Interviewer: The target is dolichol-P-glucose synthetase from Candidatus Gottesmanbacteria: MQNHLSVVVPCYNEEQNIRLGALDKVARYMESQKYLWEVLIVDDGSIDESPQLIKKFISSNGQKHFRLLEREHQGKAGTVIAGMLAANGRYILFSDLDQATPLDQVEKLLPFIEKGYDIMIGSRKDREY

The starting binder is a nanobody, numbered sequentially along its chain: QVQLQESGGGLVQAGGSLRLSCAASGRIDGLVVLGWFRQAPGKEREFVAAVLVSEGSTYYADSVKGRFTISRDNAKNTVFLQMNSLKPEDTAVYYCAGLRLHLSGSGVLFERYWGKGTQVTVSS

This is the structural model for those sequences.
Amino acid sequence: MQNHLSVVVPCYNEEQNIRLGALDKVARYMESQKYLWEVLIVDDGSIDESPQLIKKFISSNGQKHFRLLEREHQGKAGTVIAGMLAANGRYILFSDLDQATPLDQVEKLLPFIEKGYDIMIGSRKDREY
Amino acid sequence: QVQLQESGGGLVQAGGSLRLSCAASGRIDGLVVLGWFRQAPGKEREFVAAVLVSEGSTYYADSVKGRFTISRDNAKNTVFLQMNSLKPEDTAVYYCAGLRLHLSGSGVLFERYWGKGTQVTVSS
């Protein structure tokens, strides 16, 4: 069974954000979704407690849809590529741990993408009356 | 509504070579990655090789590095997988895969497309 959405979360020395509940926020949002999903955290060789904290989070309380991929430090571009290659969702979204907007934006975008609505509006959106 | 069509699979003896092709058609604007995955019976689909469409960088799974080469014909939106020094453990259905970019105002979303697959069987 294929996931509908893979949320790929790059991570490098994010100990503070994890301790403040960043992963718990992601879990709360995703657990309310009605589609199949996964969260793939791609650790870019953190030297702080990030990997340990992520593993503890995943092992607790039924976090079966979260995965951790640990890599040697190679920078953001390598982290993105590793996530694309490891994710199994039909759609793949990259979301930083500070989660500026991406998760609630997915809810707005997926219905249009699933109906074949193109992102050709990258220039200017036509006005609706 | 990207269509991916594979060809070139078949039966080959260990140590032999095969070349797979994948032609991309349809709404190919926004394709950013083309590549190959494979699935052996009873196993998960696994990454084999990929190329970034815009700048040509290539990536390989460790198990095929040095034996397989991915290449691309920019004029025809076709990607190839040259498979040399084939081993029985390379036996699988090989899938062409594509990632198409969808931009939002503040996010980046990719849609993944699969071909129907082509069988590669390597006999000992």

Designer: All structures and effects on binding described here come from a prediction model, not from laboratory measurement.

Interviewer: The first variant changes binder Arg27 to Glu, Val33 to Ile and Tyr59 to Leu. Is predicted binding up, down or flat?

Designer: Down, so the starting design stays as the reference. In CDR1, Arg27 forms a salt bridge with target Asp118, which the negative Glu cannot replace, and Ile33 loses a faint contact with target Met84. In CDR2, position 59 trades target Ile81 for Leu85. The lost bridge is a plausible cause, but it is not isolated.

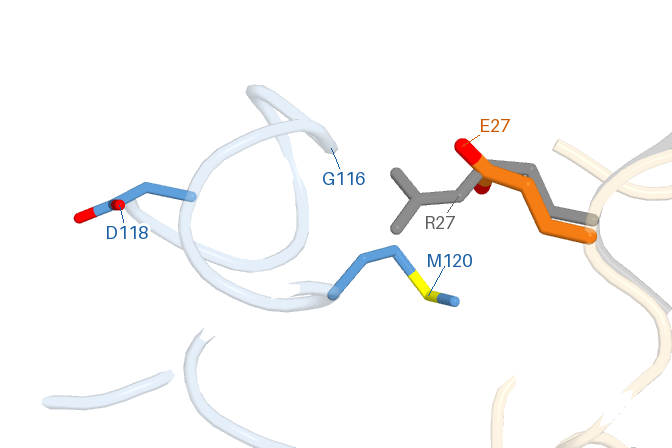
Binder Arg27 to Glu near target Gly116, Asp118 and Met120, with the old side chain gray, the new one orange and target residues blue. Each close-up shows one of several predicted models, with close polar atoms joined by dashes; the text counts only contacts that most of the models share.

Interviewer: With binder Leu101 to Ile, Leu103 to Lys and Arg112 to Leu, is the variant predicted to bind less well than the reference?

Designer: Yes, far less well, with no reliable placement on the target. All three sit in CDR3. Leu cannot reproduce the hydrogen bonds from the Arg112 side chain to the backbone of target Met84 and Ala87, and Lys103 would bring a charge near target Ile119. Either could contribute, while Leu101 has no stable contact to lose.

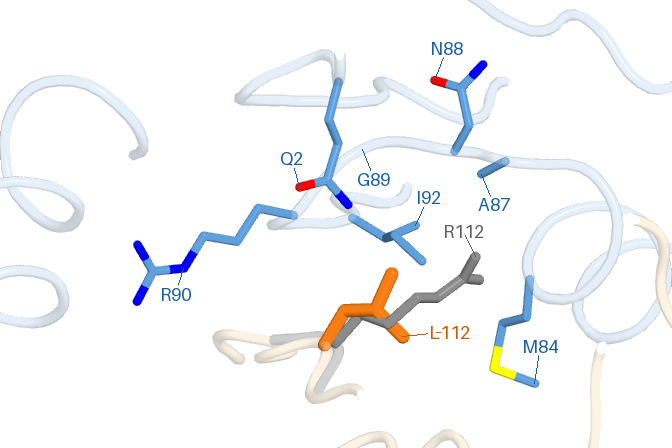
Binder Arg112 to Leu, laid onto the earlier pose, near target Met84, Ala87 and Arg90.

Interviewer: Does modelled binding survive binder Asp29 to Phe, Arg100 to Lys and Val108 to Leu intact?

Designer: Yes, and it improves, making this the reference. Asp29 sits near the like charge of target Asp118, whereas Phe29 rests against target Met120. Lys100 keeps the salt bridge to that aspartate. Val108 only grazes the target, but Leu108 lies against target Phe94 and hydrogen bonds with it, backbone to backbone. Less repulsion and better strand pairing may both help.

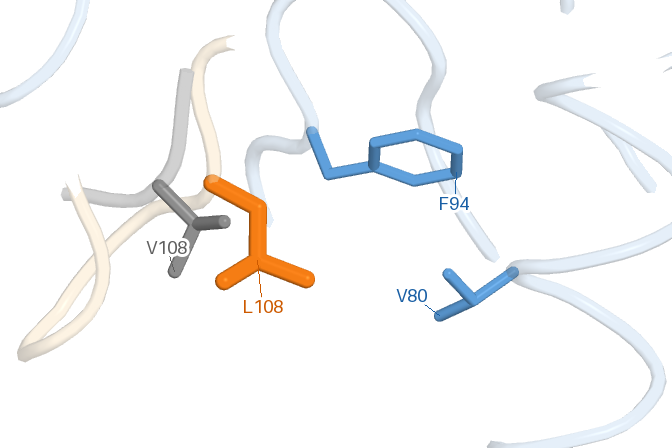
Binder Val108 to Leu beside target Val80 and Phe94.

Interviewer: Can you tell me whether predicted binding gets worse or better with binder Leu109 to Arg?

Designer: Much worse, most likely. This CDR3 leucine nestles against target Leu93 and Val106, and with Arg no dependable complex emerges. The change stands alone, which suggests that this hydrophobic patch cannot accommodate a long, charged side chain.

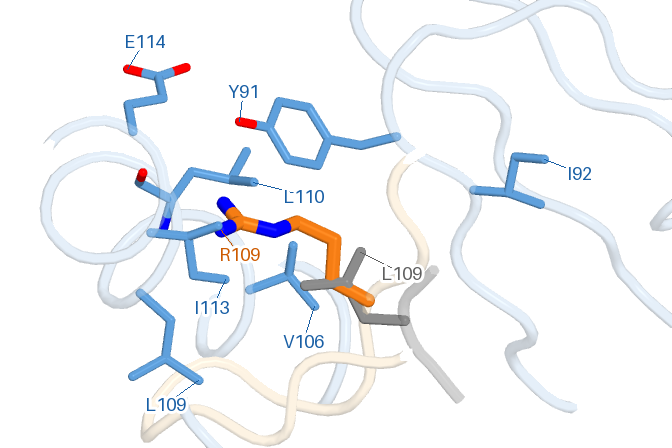
Binder Leu109 to Arg, laid onto the earlier pose, near target Val106, Leu109 and Ile113.

Interviewer: Do binder Phe29 to Ile, Leu101 to Tyr and Leu109 to Met make a weaker or stronger partner?

Designer: Weaker, it appears from the prediction. Ile29 loses target Met120, Tyr101 loses a glancing contact with target Ile119, and Met109 keeps target Leu93 but not Val106. The binder also shifts, and its Arg27 salt bridge breaks. Thinner hydrophobic contact may be responsible, though no single change can be blamed.

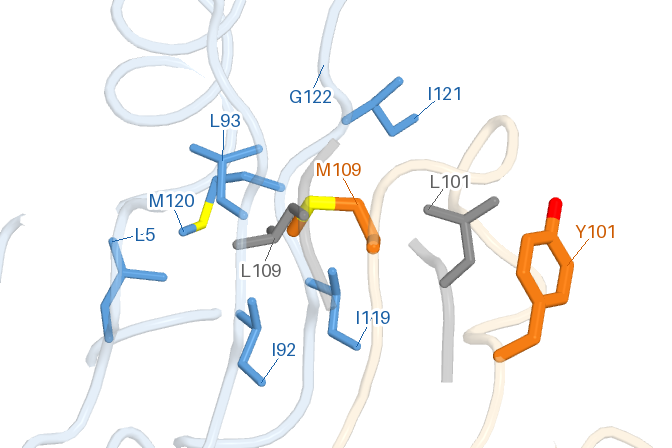
Binder Leu109 to Met and Leu101 to Tyr with target Leu93, Ile119 and Met120.

Interviewer: Up, down or flat: how does binder Leu99 to Tyr affect computed binding?

Designer: Up, and this becomes the reference. Leu99 in CDR3 reaches only target Met84, while Tyr spans Met84 and Leu85 on a target helix and Ile92 on a strand. Framework Ala50 also meets target Leu85. The ring probably fills this space better, outweighing the loss of the binder's Arg27 salt bridge.

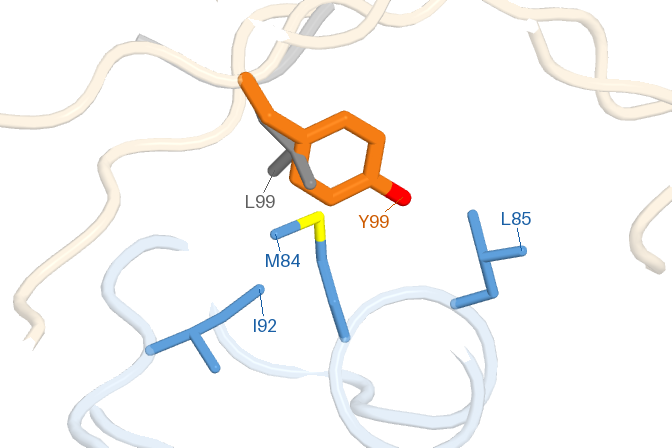
Binder Leu99 to Tyr among target Met84, Leu85 and Ile92.

Interviewer: Is a binder with Leu52 to Trp, Leu109 to Tyr and Phe110 to Asn expected to bind less well?

Designer: Yes, far less well, and its position becomes uncertain. In the reference, binder Phe110 sits against target Met84 and Phe94, and binder Leu109 against target Leu93, Val106 and Leu110. Asn removes a hydrophobic ring, and Tyr may crowd its site. Binder Leu52 only skims target Ile81, but Trp there could matter too.

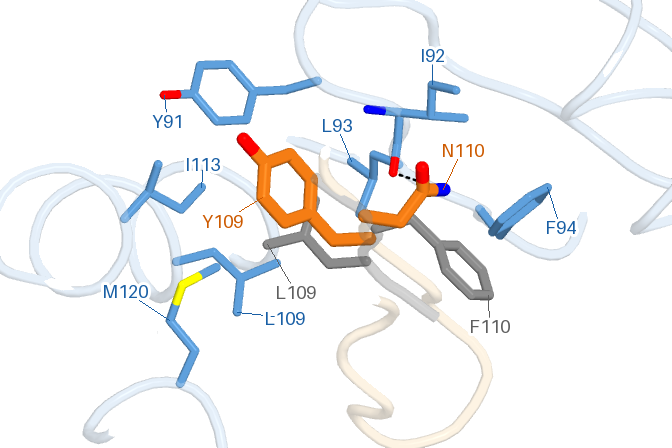
Binder Leu109 to Tyr and Phe110 to Asn with target Ile92, Leu93 and Phe94.

Interviewer: Does predicted binding come through binder Ser104 to His, Glu111 to Phe and Arg112 to Ser intact?

Designer: No, it weakens sharply. His104 gains contact with target Gln105, Val106 and Leu109, and Ser112 still hydrogen bonds to the target backbone, though no longer at Ala87 or Asn88. Phe111 touches target Arg90 but cannot form the glutamate's salt bridge with it. That loss is a reasonable suspect, as is binder Tyr99 losing target Leu85.

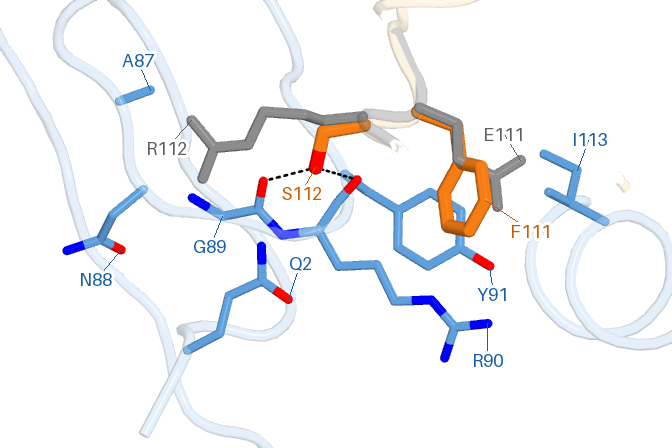
Binder Arg112 to Ser and Glu111 to Phe near target Asn88, Arg90 and Tyr91.

Interviewer: Does modelled binding get worse or better with binder Tyr99 to Arg, Ser104 to Arg and Ser106 to Thr?

Designer: Far worse, most likely, with no trustworthy arrangement of the pair. Both serines hardly touch the target, whereas Tyr99 covers target Met84, Leu85 and Ile92. I suspect the charge placed on that greasy surface, although the changes are not separated.

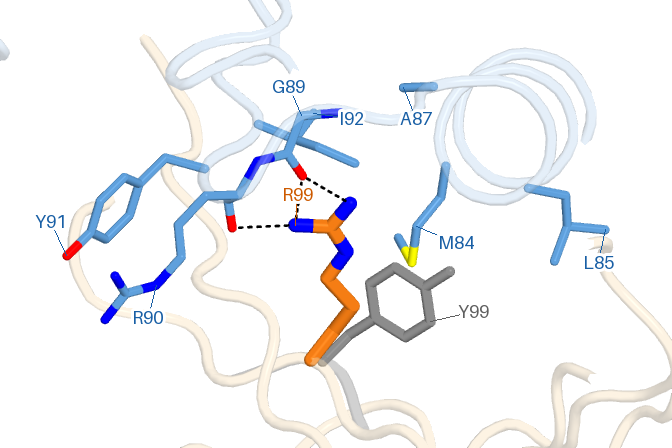
Binder Tyr99 to Arg near target Met84, Leu85 and Ile92.

Interviewer: Is the binder a weaker or stronger partner with Gly107 to Thr?

Designer: Apparently neither, in the prediction, so the reference keeps Gly. The glycine brushes target Phe94, and Thr brushes target Leu93, Pro102 and Gln105. There seems to be room for a small side chain, with little gained.

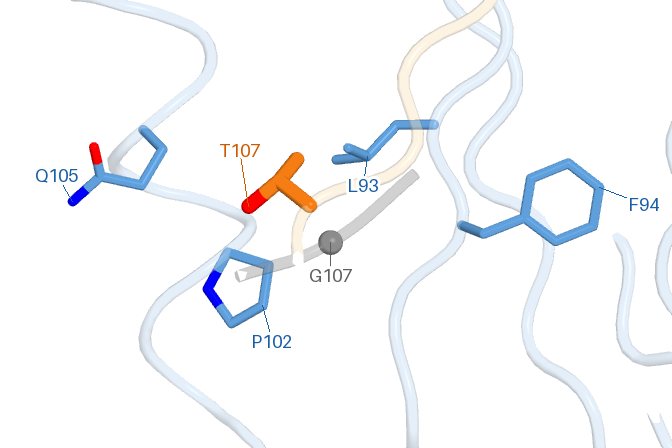
Binder Gly107 to Thr with target Leu93, Phe94, Pro102 and Gln105.

Interviewer: Take binder Tyr59 to Phe, Tyr99 to Ile and Phe110 to Tyr. Is expected binding up, down or flat?

Designer: Down. Phe59 still meets target Ile81, and Tyr110 retains target Met84 and Phe94. Ile99 keeps target Met84 but loses Leu85 and Ile92, which fits the idea that this position benefits from a ring's reach. The added hydroxyl at 110 might also be costly in nonpolar surroundings.

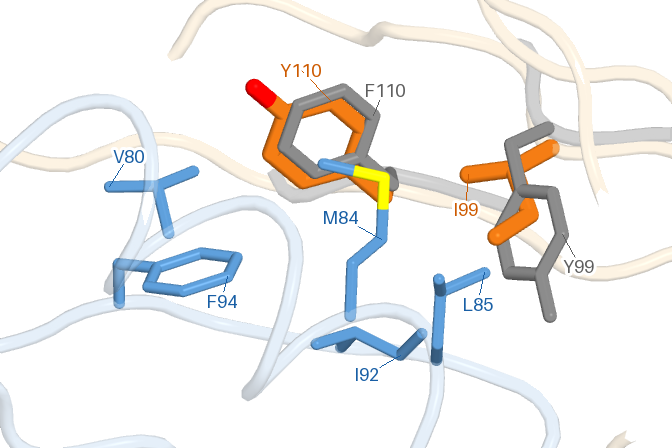
Binder Phe110 to Tyr and Tyr99 to Ile among target Met84, Leu85, Ile92 and Phe94.

Interviewer: With binder Leu52 to Gln, Ser104 to Asp and Leu109 to Ser, does the variant bind less well in the model?

Designer: Yes, less well. Gln52 settles against target Ile81, Asp104 makes no lasting contact, and the binder moves. Ser109 keeps target Leu93 but loses Val106 and Leu110, so a small polar residue probably leaves that patch poorly covered.

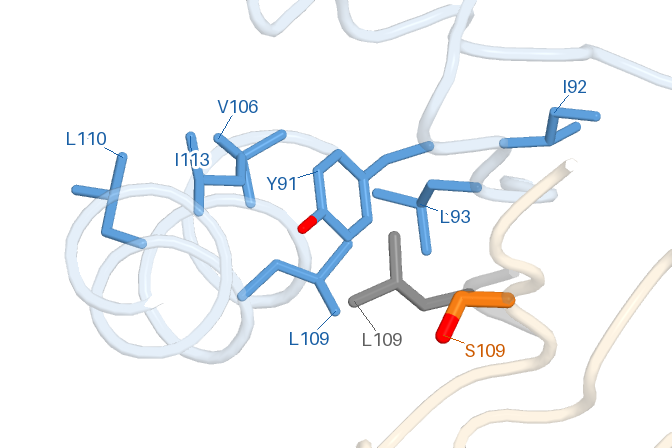
Binder Leu109 to Ser near target Leu93, Val106 and Leu110.

Interviewer: Does computed binding survive binder Phe110 to Trp intact?

Designer: No, it weakens. Trp keeps target Met84 and Phe94 and the backbone hydrogen bond with target Ile92, and adds packing against target Val80 and Ile92. Binder Arg27 loses a hydrogen bond to target Gly116, but the contacts do not clearly explain the result. Touching more of the target need not mean fitting it better.

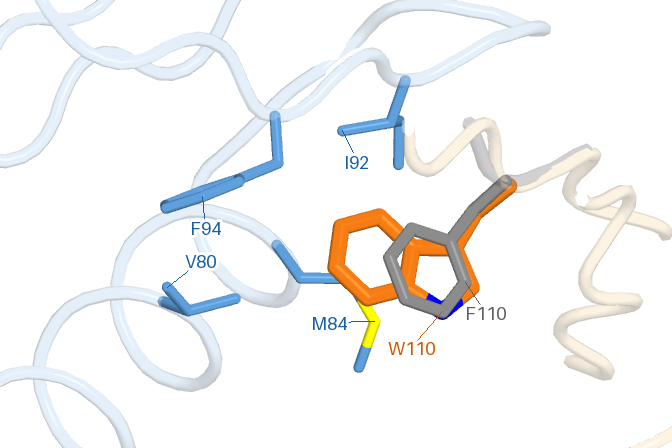
Binder Phe110 to Trp among target Val80, Met84, Ile92 and Phe94.

Interviewer: Can you say whether binder His102 to Leu, Gly107 to Thr and Arg112 to Thr make predicted binding worse or better?

Designer: Better, most likely, and all three enter the reference. Leu102 keeps target Ile113 and adds Tyr91, while Thr107 now leans on target Pro102. Thr112 gives up target Ala87 and Asn88, but hydrogen bonds to the backbone of target Gly89 and Arg90 and lies against Arg90 and Ile92. Its hydroxyl and methyl seem suited to this mixed surface. Since Thr107 alone is neutral, the gain probably involves the other changes or the combination.

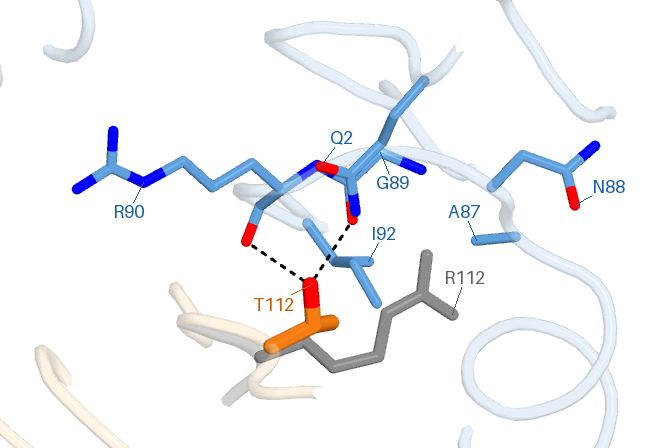
Binder Arg112 to Thr beside target Gly89, Arg90 and Ile92.

Interviewer: Do binder Tyr99 to Met, Ser106 to His and Leu108 to Asn give a weaker or stronger partner?

Designer: Weaker, as modelled. Met99 loses target Ile92, and His106 loses a light touch on target Gln99. Asn108 preserves the backbone hydrogen bond with target Phe94 but not the leucine's packing against it. Reduced hydrophobic contact at 99, 108 or both is the likely reason.

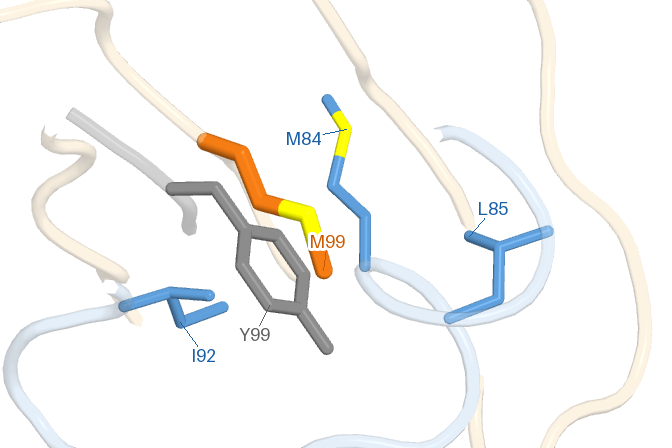
Binder Tyr99 to Met with target Met84, Leu85 and Ile92.

Interviewer: For binder Ser54 to Ile, is predicted binding up, down or flat?

Designer: Flat, and Ser stays. Neither side chain at this CDR2 position holds a contact with the target, which probably explains the indifference.

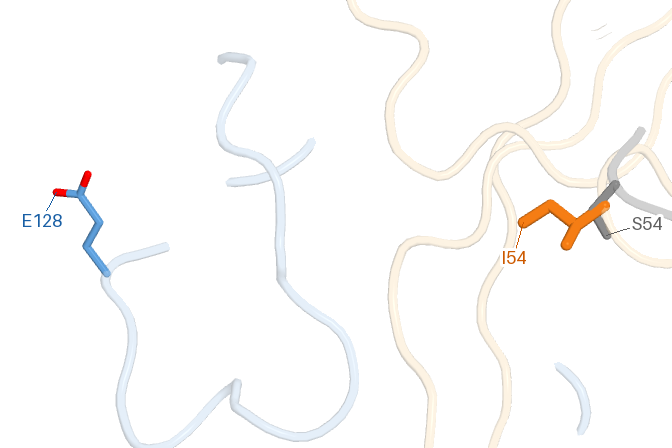
Binder Ser54 to Ile with target Glu128.

Interviewer: With Leu101 to Tyr alone, is the binder expected to bind less well than the reference?

Designer: No, about as well, and Leu stays. Neither residue engages the target consistently here. This suggests that the earlier decline involving Tyr101 owes more to Ile29 or Met109, although the reference differs.

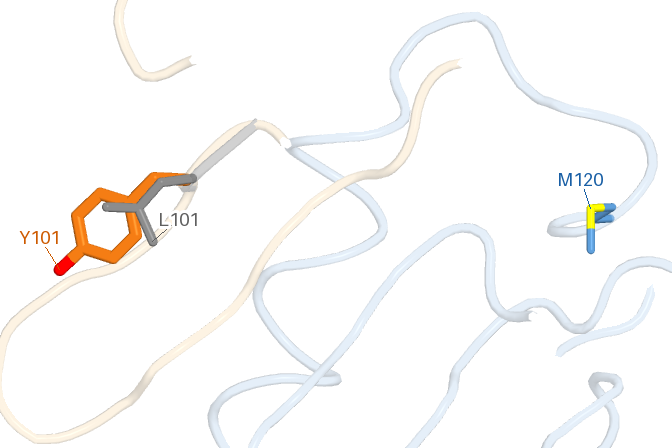
Binder Leu101 to Tyr with target Met120.

Interviewer: Which design is best overall?

Designer: The one carrying Asp29 to Phe, Leu99 to Tyr, Arg100 to Lys, His102 to Leu, Gly107 to Thr, Val108 to Leu and Arg112 to Thr. It is predicted to bind far better than the start, with a confidently modelled interface: QVQLQESGGGLVQAGGSLRLSCAASGRIFGLVVLGWFRQAPGKEREFVAAVLVSEGSTYYADSVKGRFTISRDNAKNTVFLQMNSLKPEDTAVYYCAGYKLLLSGSTLLFETYWGKGTQVTVSS

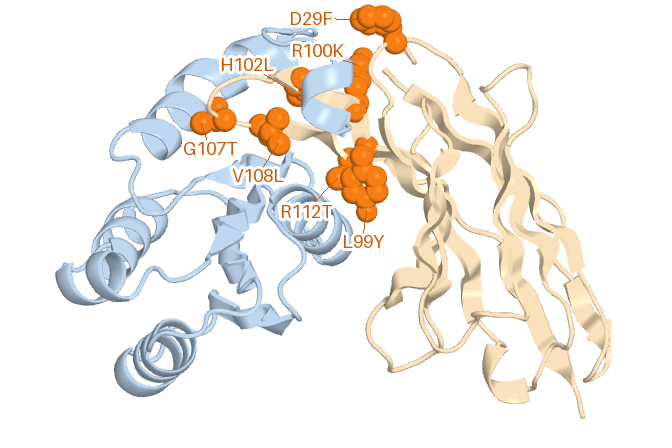
The whole final complex, with the target pale blue, the binder pale orange and side chains that differ from the start as orange spheres.

Interviewer: What does this target want from a binder?

Designer: The predictions favor a CDR3 that runs along the target's strand, with binder residues 108, 110 and 112 pairing backbones with target Phe94, Ile92 and Arg90. Around that pairing, they favor well-sized hydrophobic side chains: Leu108 on target Phe94, Leu109 on target Leu93, Phe110 between target Met84 and Phe94, and Tyr99 across target Met84, Leu85 and Ile92.

At the edges, the favored design has Leu102 against target Tyr91 and Ile113, Thr112 bonded to the target backbone, and salt bridges from Glu111 to target Arg90 and from Arg27 to target Asp118. Binder Phe37, Phe47 and Ala50 cover target Leu85, and binder Tyr59 covers target Ile81.

The clearest things to avoid in the binder are Arg at 109 and Trp at 110. Less directly, the predictions discourage swapping Leu108 or Leu109 for polar residues, losing the ring at 99 or 110, giving up the charge of Glu111, and placing acidic residues near target Asp118.